The target is a YqgF/RNase H-like domain-containing protein, possibly just one domain of it: MIRVGIDCGVKTGFAVAEKGVLNRVETLTITKAMEEEKLLHAQDPDLVVRIEDARLRTWFGSADARQAKSGAGVREGVGSVKRDCSIWEQFCIEQGIKYELVHPAANMTKTKSDYFNRITGWIGRTSEHGRDAGMLVHGRLK

The starting design is a 64-residue minibinder: SEERERFLGDLPNFLRDFENARRSGEDVKDVTEEWIDDADKDDDAVSIALGRLLRRILAAARAA

Modelled complex:
């Protein structure tokens, strides 16, 4: 079964795993990632997309209240990623693509390339966006 | 060697991200800078060599 990992953002992390083994780890634009997902879905209609959903982040410890006071720039950055996540979910719904929303706390992000390679078997350095997407789907058999 | 295998893996991965950016009309300087920043987190010989190569690519892109 093909699983596609999506790390939302203008620079979209895009990863593909088959039977839990990564075969693509890339950074793409949103639209190119959507094109690639459509092509993969046409090849395997049962694929599942895993999206790290920033909208699920909660206010543990009131950090969001402090960010709201500190300026619009920080909130705009967070809001833009949340909007991208909404667009990705809407895209999957419109295309009839199976998807799962992943809580940010459940995903191991900002993994160093060395560590990522050790746990996944990937050879060579990858982008941080690609690694974050890869961690959404690596090792998942179902 | 392990260092050769890593370097042979680094280049195709960088080039894929670079070409994805170029074909999409994104600024290839941005992807190159991100890769430099990531490589700079490590101090082994392969990461240093990659960082040197990427800085040459960045300089060429800025001159154009």
């Amino acid at each position: 079964m093909i699983r596609v990992g999506i790390d939302c953002g203008v620079k979209t992390g895009f990863a593909v795993a088959e039977k839990g083994v990564l075969n693509r780890v890339e950074t793409l634009t949103i639209t190119k990632a959507m094109e690639e997902e459509k092509l993969l879905h046409a090849q395997d209609p049962d694929l599942v997309v895993r999206i790290e959903d920033a909208r699920l982040r909660t206010w543990f410890g009131s950090a969001d209240a402090r960010q709201a006071k500190s300026g619009a720039g920080v909130r705009e950055g967070v809001g833009s990623v949340k909007r991208d996540c909404s667009i990705w979910e809407q895209f999957c719904i419109e295309q009839g693509i199976k998807y799962e929303l992943v809580h940010p706390a459940a995903n191991m992000t900002k993994t160093k390339s060395d560590y990522f390679n050790r746990i996944t078997g990937w050879i060579g350095r990858t982008s941080e966006h690609g690694r974050d997407a890869g961690m959404l789907v690596h090792g998942r058999l179902k | 060697s392990e260092e050769r295998e890593r370097f042979l893996g680094d280049l195709p991965n960088f080039l894929r991200d670079f070409e994805n950016a170029r074909r999409s009309g994104e600024d290839v300087k941005d992807v190159t800078e991100e890769w430099i920043d990531d490589a700079d987190k490590d101090d082994d010989a392969v990461s240093i060599a990659l960082g040197r190569l990427l800085r040459r690519i960045l300089a060429a892109a800025r001159a154009a």

The site includes the target's loop from W122 to S127, the helix residues E128 and R131, the strand from E26 to L28, and K11. The binder's first helix lies against the strand and loop, its second meets the loop, helix and K11, and its third also reaches the loop. All structures and effects on binding described here are computed, not measured.

The first design changes the starting sequence by L50E, in helix 3, where the leucine only grazes target R125. The change is computed to be unfavorable, so the start remains the incumbent, the best design so far. No reliable bound arrangement emerges. An acid near an arginine can look attractive, but a partly buried charge may cost more than the pairing returns.

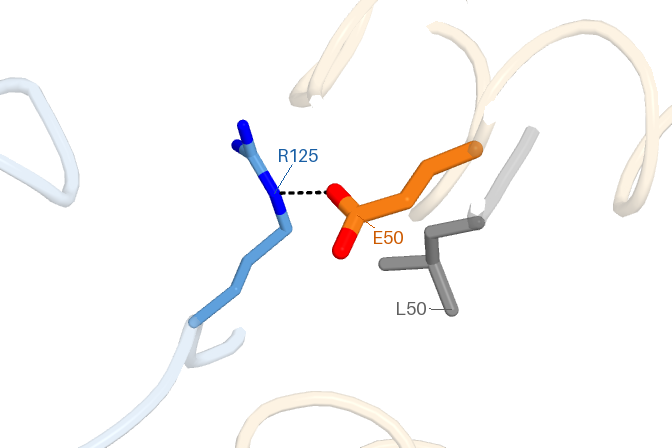
L50E beside target R125, with the old side chain in gray, the new one in orange and target residues in blue. The close-ups each come from a single predicted structure, whose polar contacts are dashed; the text counts only contacts that most of the models share.

D10L replaces a helix 1 aspartate that rests against target R125 and hydrogen-bonds to its backbone. The computed effect is unfavorable, and the binder's placement becomes uncertain. Leucine's side chain cannot form that hydrogen bond, which is a plausible cause.

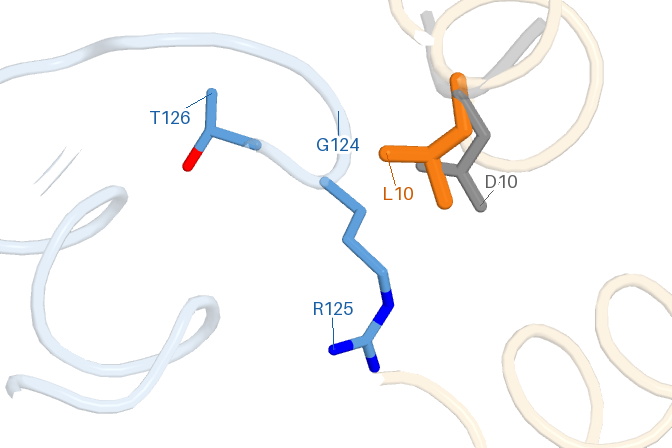
D10L laid onto the earlier design's pose, with target G124, R125 and T126.

Near the start of helix 1, E5R reverses the charge of a residue that has only marginal contact with target I123. This is computed to be favorable, and the design becomes the incumbent. The arginine packs against I123. No new salt bridge appears, so the gain may come from the long aliphatic stretch of its side chain covering a hydrophobic neighbor.

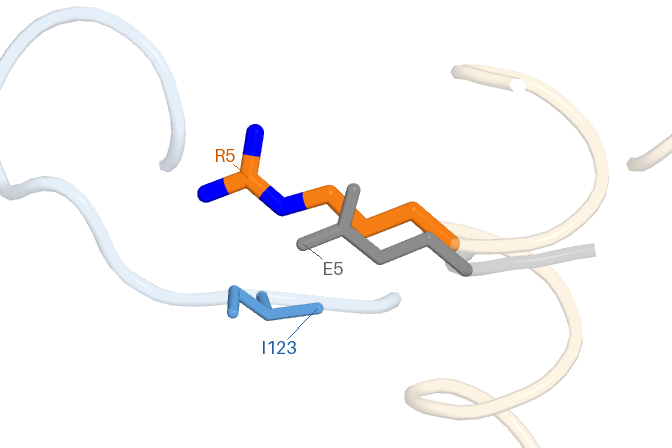
E5R beside target I123.

With R5 in place, G9S adds a side chain where helix 1 skims target I123 and G124. It comes out unfavorable in the computation. The serine packs on I123, and binder W35 gains contact with target S127, so the contacts do not explain the loss. Possibly even a small side chain disturbs the close approach of helix and loop.

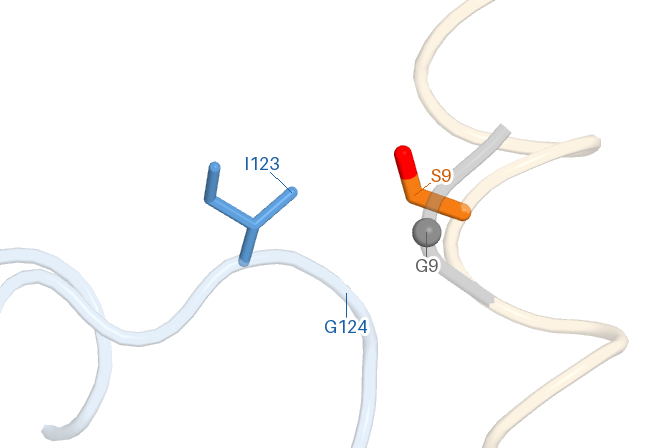
G9S with target I123 and G124.

D10L is now tried on the E5R background, where the aspartate still leans on target R125 and bonds to its backbone. Here it is computed to be strongly unfavorable. Again the complex cannot be modelled with confidence, suggesting that R5 does not make up for losing the polar contact.

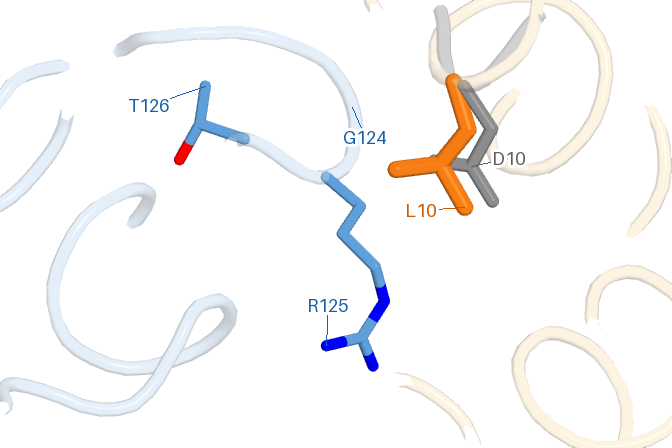
D10L laid onto the earlier design's pose, near target G124, R125 and T126.

In helix 2, W35Y swaps the aromatic ring that lies against target R125 and T126. The computed result is strongly favorable, making E5R+W35Y the incumbent. Tyrosine keeps that packing and adds a hydrogen bond to the backbone of target S127. Binder N13 also gains hydrogen bonds to target W122 and the G124 backbone, along with packing on R125. The smaller ring and its hydroxyl probably let the loop settle more closely against both helices.

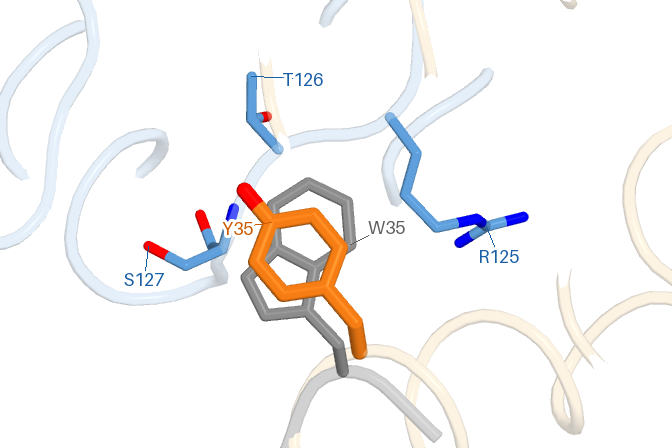
W35Y with target R125, T126 and S127.

A39G removes the methyl group that sits against target R125 one turn farther along helix 2. This design is computed to be strongly unfavorable and has no dependable docked structure. Glycine gives up the packing surface and also tends to destabilize helices, and either effect could be responsible.

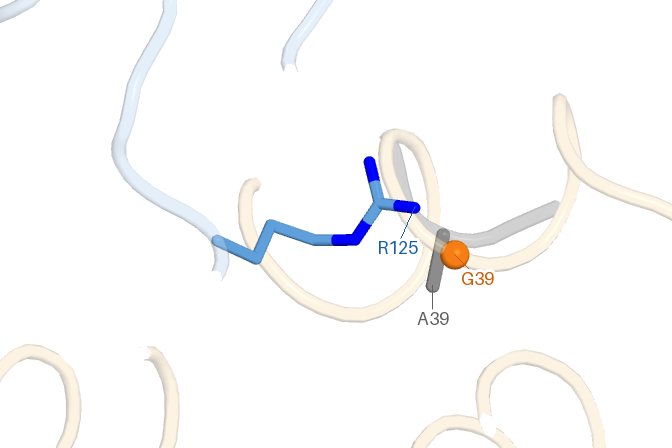
A39G overlaid on the earlier design's pose, beside target R125.

D10S alters the aspartate whose contact in the incumbent is a hydrogen bond to the backbone of target R125. The change is computed to be favorable and is carried forward, giving E5R+D10S+W35Y. Serine preserves the bond and packs on target G124 and R125. Elsewhere, binder N13 loses its bond to the G124 backbone, binder Y35 stops packing on R125, and binder D42 is no longer near the like charge of target D114. A short, neutral hydroxyl side chain seems to fit this backbone well, and reduced repulsion may help.

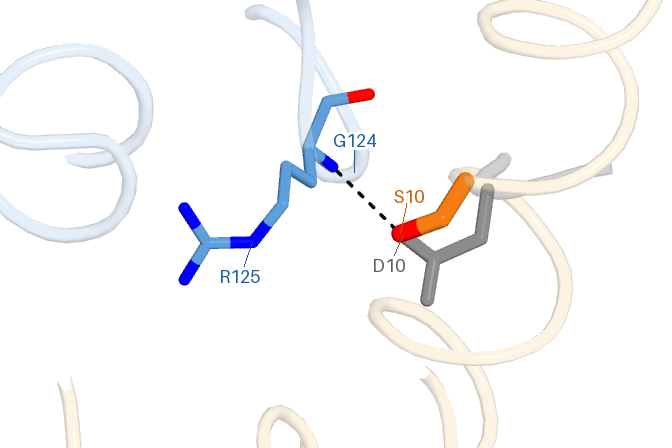
D10S with target G124 and R125.

L50F enlarges the helix 3 leucine, which by now packs against target R125. Its computed effect is unfavorable. Phenylalanine still packs on R125, and binder R6 gains a salt bridge to target D114, so the contacts offer no clear cause. Taken with L50E, the result suggests that both the shape and the nonpolar character of leucine matter.

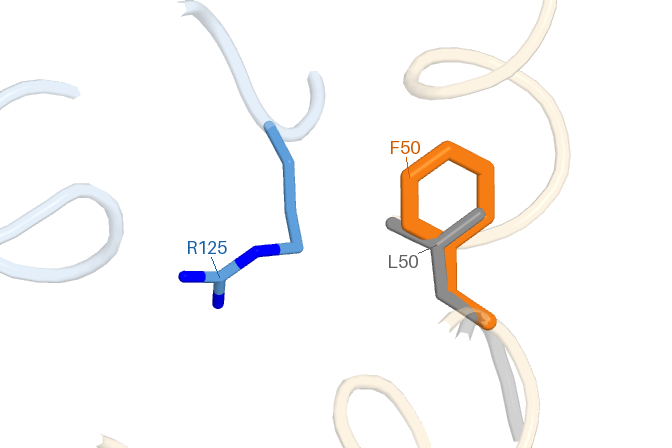
L50F beside target R125.

At the far end of helix 1, S24A removes a hydroxyl from a residue that just brushes target T29 and K32. It is computed to be about neutral, and the incumbent stays. Alanine makes the same faint contact, consistent with a position on the rim of the interface.

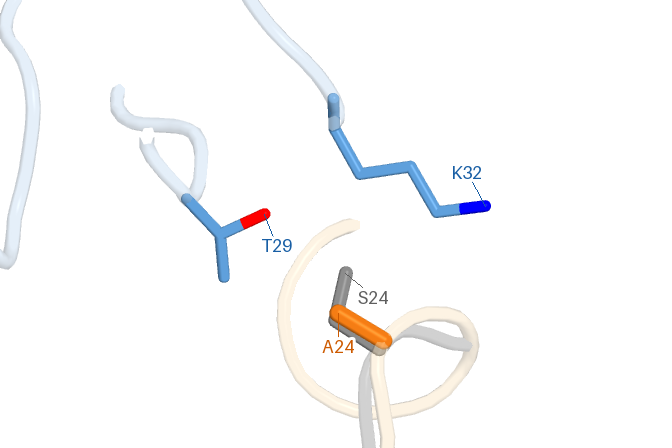
S24A with target T29 and K32.

D38E lengthens a helix 2 acid by one methylene. The aspartate forms salt bridges with target R125 and R131, makes a backbone hydrogen bond to R125, and lies near the like-charged target E128. The computation finds this strongly unfavorable. Glutamate keeps the backbone bond and the R131 bridge but loses the bridge to R125. Binder N13 also stops packing on R125, and binder E34 leaves target K11 for S127. Binder K41 and D42 end up near like charges, target R131 and D114 respectively. Aspartate's shorter reach apparently engages both arginines while keeping the surrounding charges aligned.

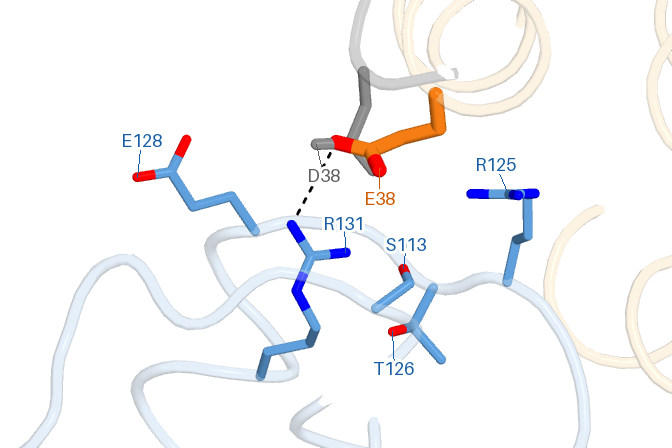
D38E with target S113, R125, T126, E128 and R131.

K29R exchanges one basic residue for another at a helix 2 position with no consistent target contact. The computed outcome is essentially unchanged, so the lysine is retained. Arginine finds no steady partner either, which probably explains the indifference.

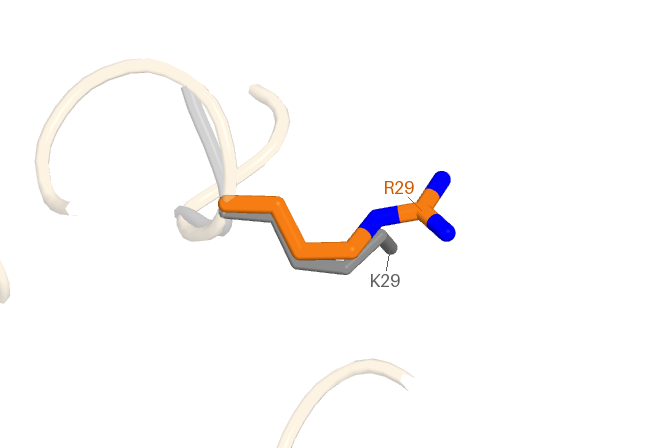
K29R with the old binder laid onto the new pose and no target residue close enough to draw.

N13E puts an acid in the middle of helix 1. The asparagine hydrogen-bonds to target W122 and the backbones of I123 and R125, and packs against R125 and T126. This change is computed to be strongly unfavorable, leaving no trustworthy model of the complex. An amide can both donate and accept hydrogen bonds, whereas the longer carboxylate only accepts, so glutamate likely cannot satisfy the same loop atoms.

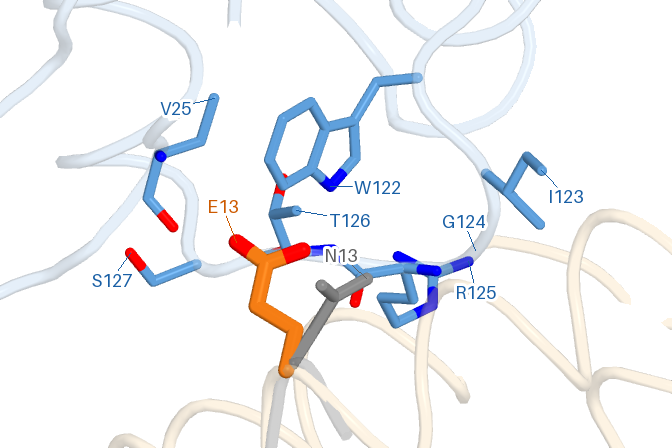
N13E laid onto the earlier design's pose, with target V25 and W122 through S127.

G9P places a proline at the glycine that lightly touches target I123 and G124. It is strongly unfavorable by computation, and the binding geometry is unresolved. Proline may distort helix 1, and since serine also lost ground, limited space could contribute.

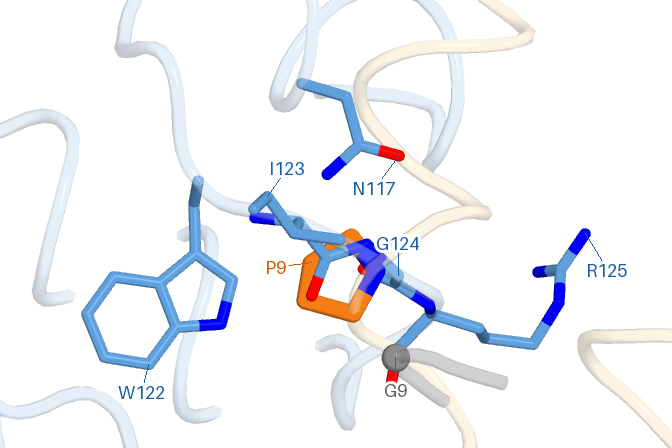
G9P overlaid on the earlier design's pose, with target N117 and W122 through R125.

S10E replaces the serine that nestles against target G124 and R125 and bonds to the R125 backbone. The design is computed to be strongly unfavorable, with no convincing placement on the target. Serine improves on aspartate here, while leucine and glutamate both lose, which points to a preference for a short hydrogen-bonding side chain.

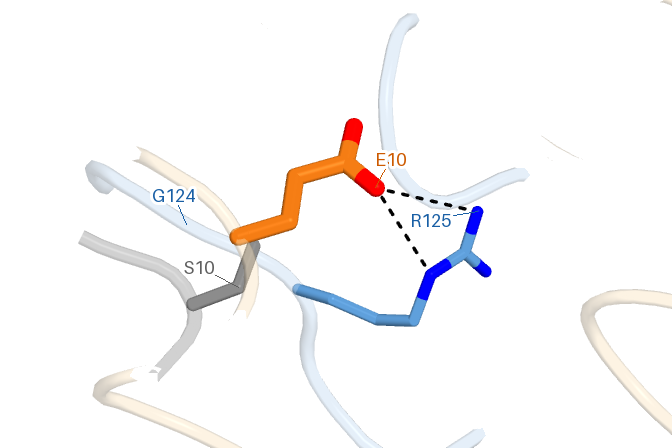
S10E with target G124 and R125.

D30E extends a helix 2 acid that scarcely reaches target K11. The computed effect is roughly neutral, and the change is not kept. Glutamate does form a salt bridge with K11, but that lysine already pairs with binder E34 in the incumbent, and another exposed ion pair may add little.

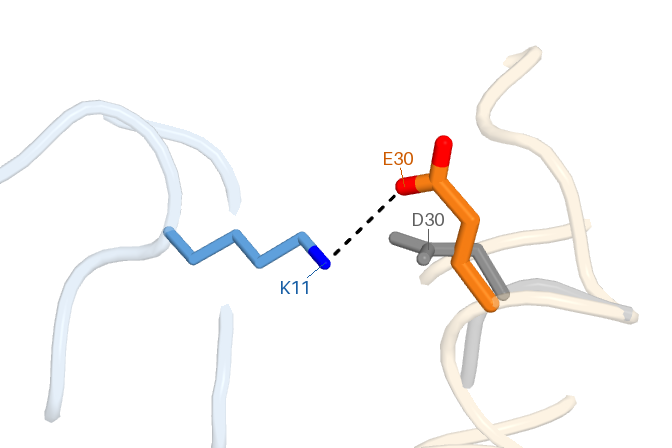
D30E beside target K11.

The best design overall is E5R+D10S+W35Y, computed to be far more favorable than the start and with a confidently predicted interface: SEERRRFLGSLPNFLRDFENARRSGEDVKDVTEEYIDDADKDDDAVSIALGRLLRRILAAARAA

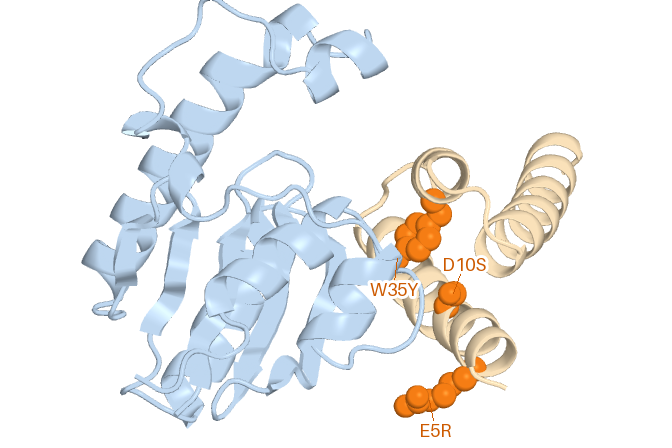
The whole final complex, with the target in pale blue, the binder in pale orange and side chains that differ from the start as orange spheres.

The predictions favor a binder that surrounds target R125 and hydrogen-bonds to the backbone of its loop. On the binder, that means a short hydroxyl side chain at position 10, asparagine at 13, tyrosine at 35, and aspartate at 38 to pair with both R125 and R131. Alanine at 39 and leucine at 50 supply nonpolar packing on R125, arginine at 5 covers target I123, and glycine is preferred at 9. Binder D42 and S47 also contact R125, while R16, D17 and N20 meet the target strand, though none of these is tested by a change.

The predictions argue against leucine or glutamate at binder position 10, serine or proline at 9, glutamate at 13 or 38, glycine at 39, and glutamate or phenylalanine at 50. Conservative changes at the peripheral positions 24, 29 and 30 make little computed difference. Near the target loop, they favor side chains of closely matched length and hydrogen-bonding ability, and a complementary charge alone is not enough.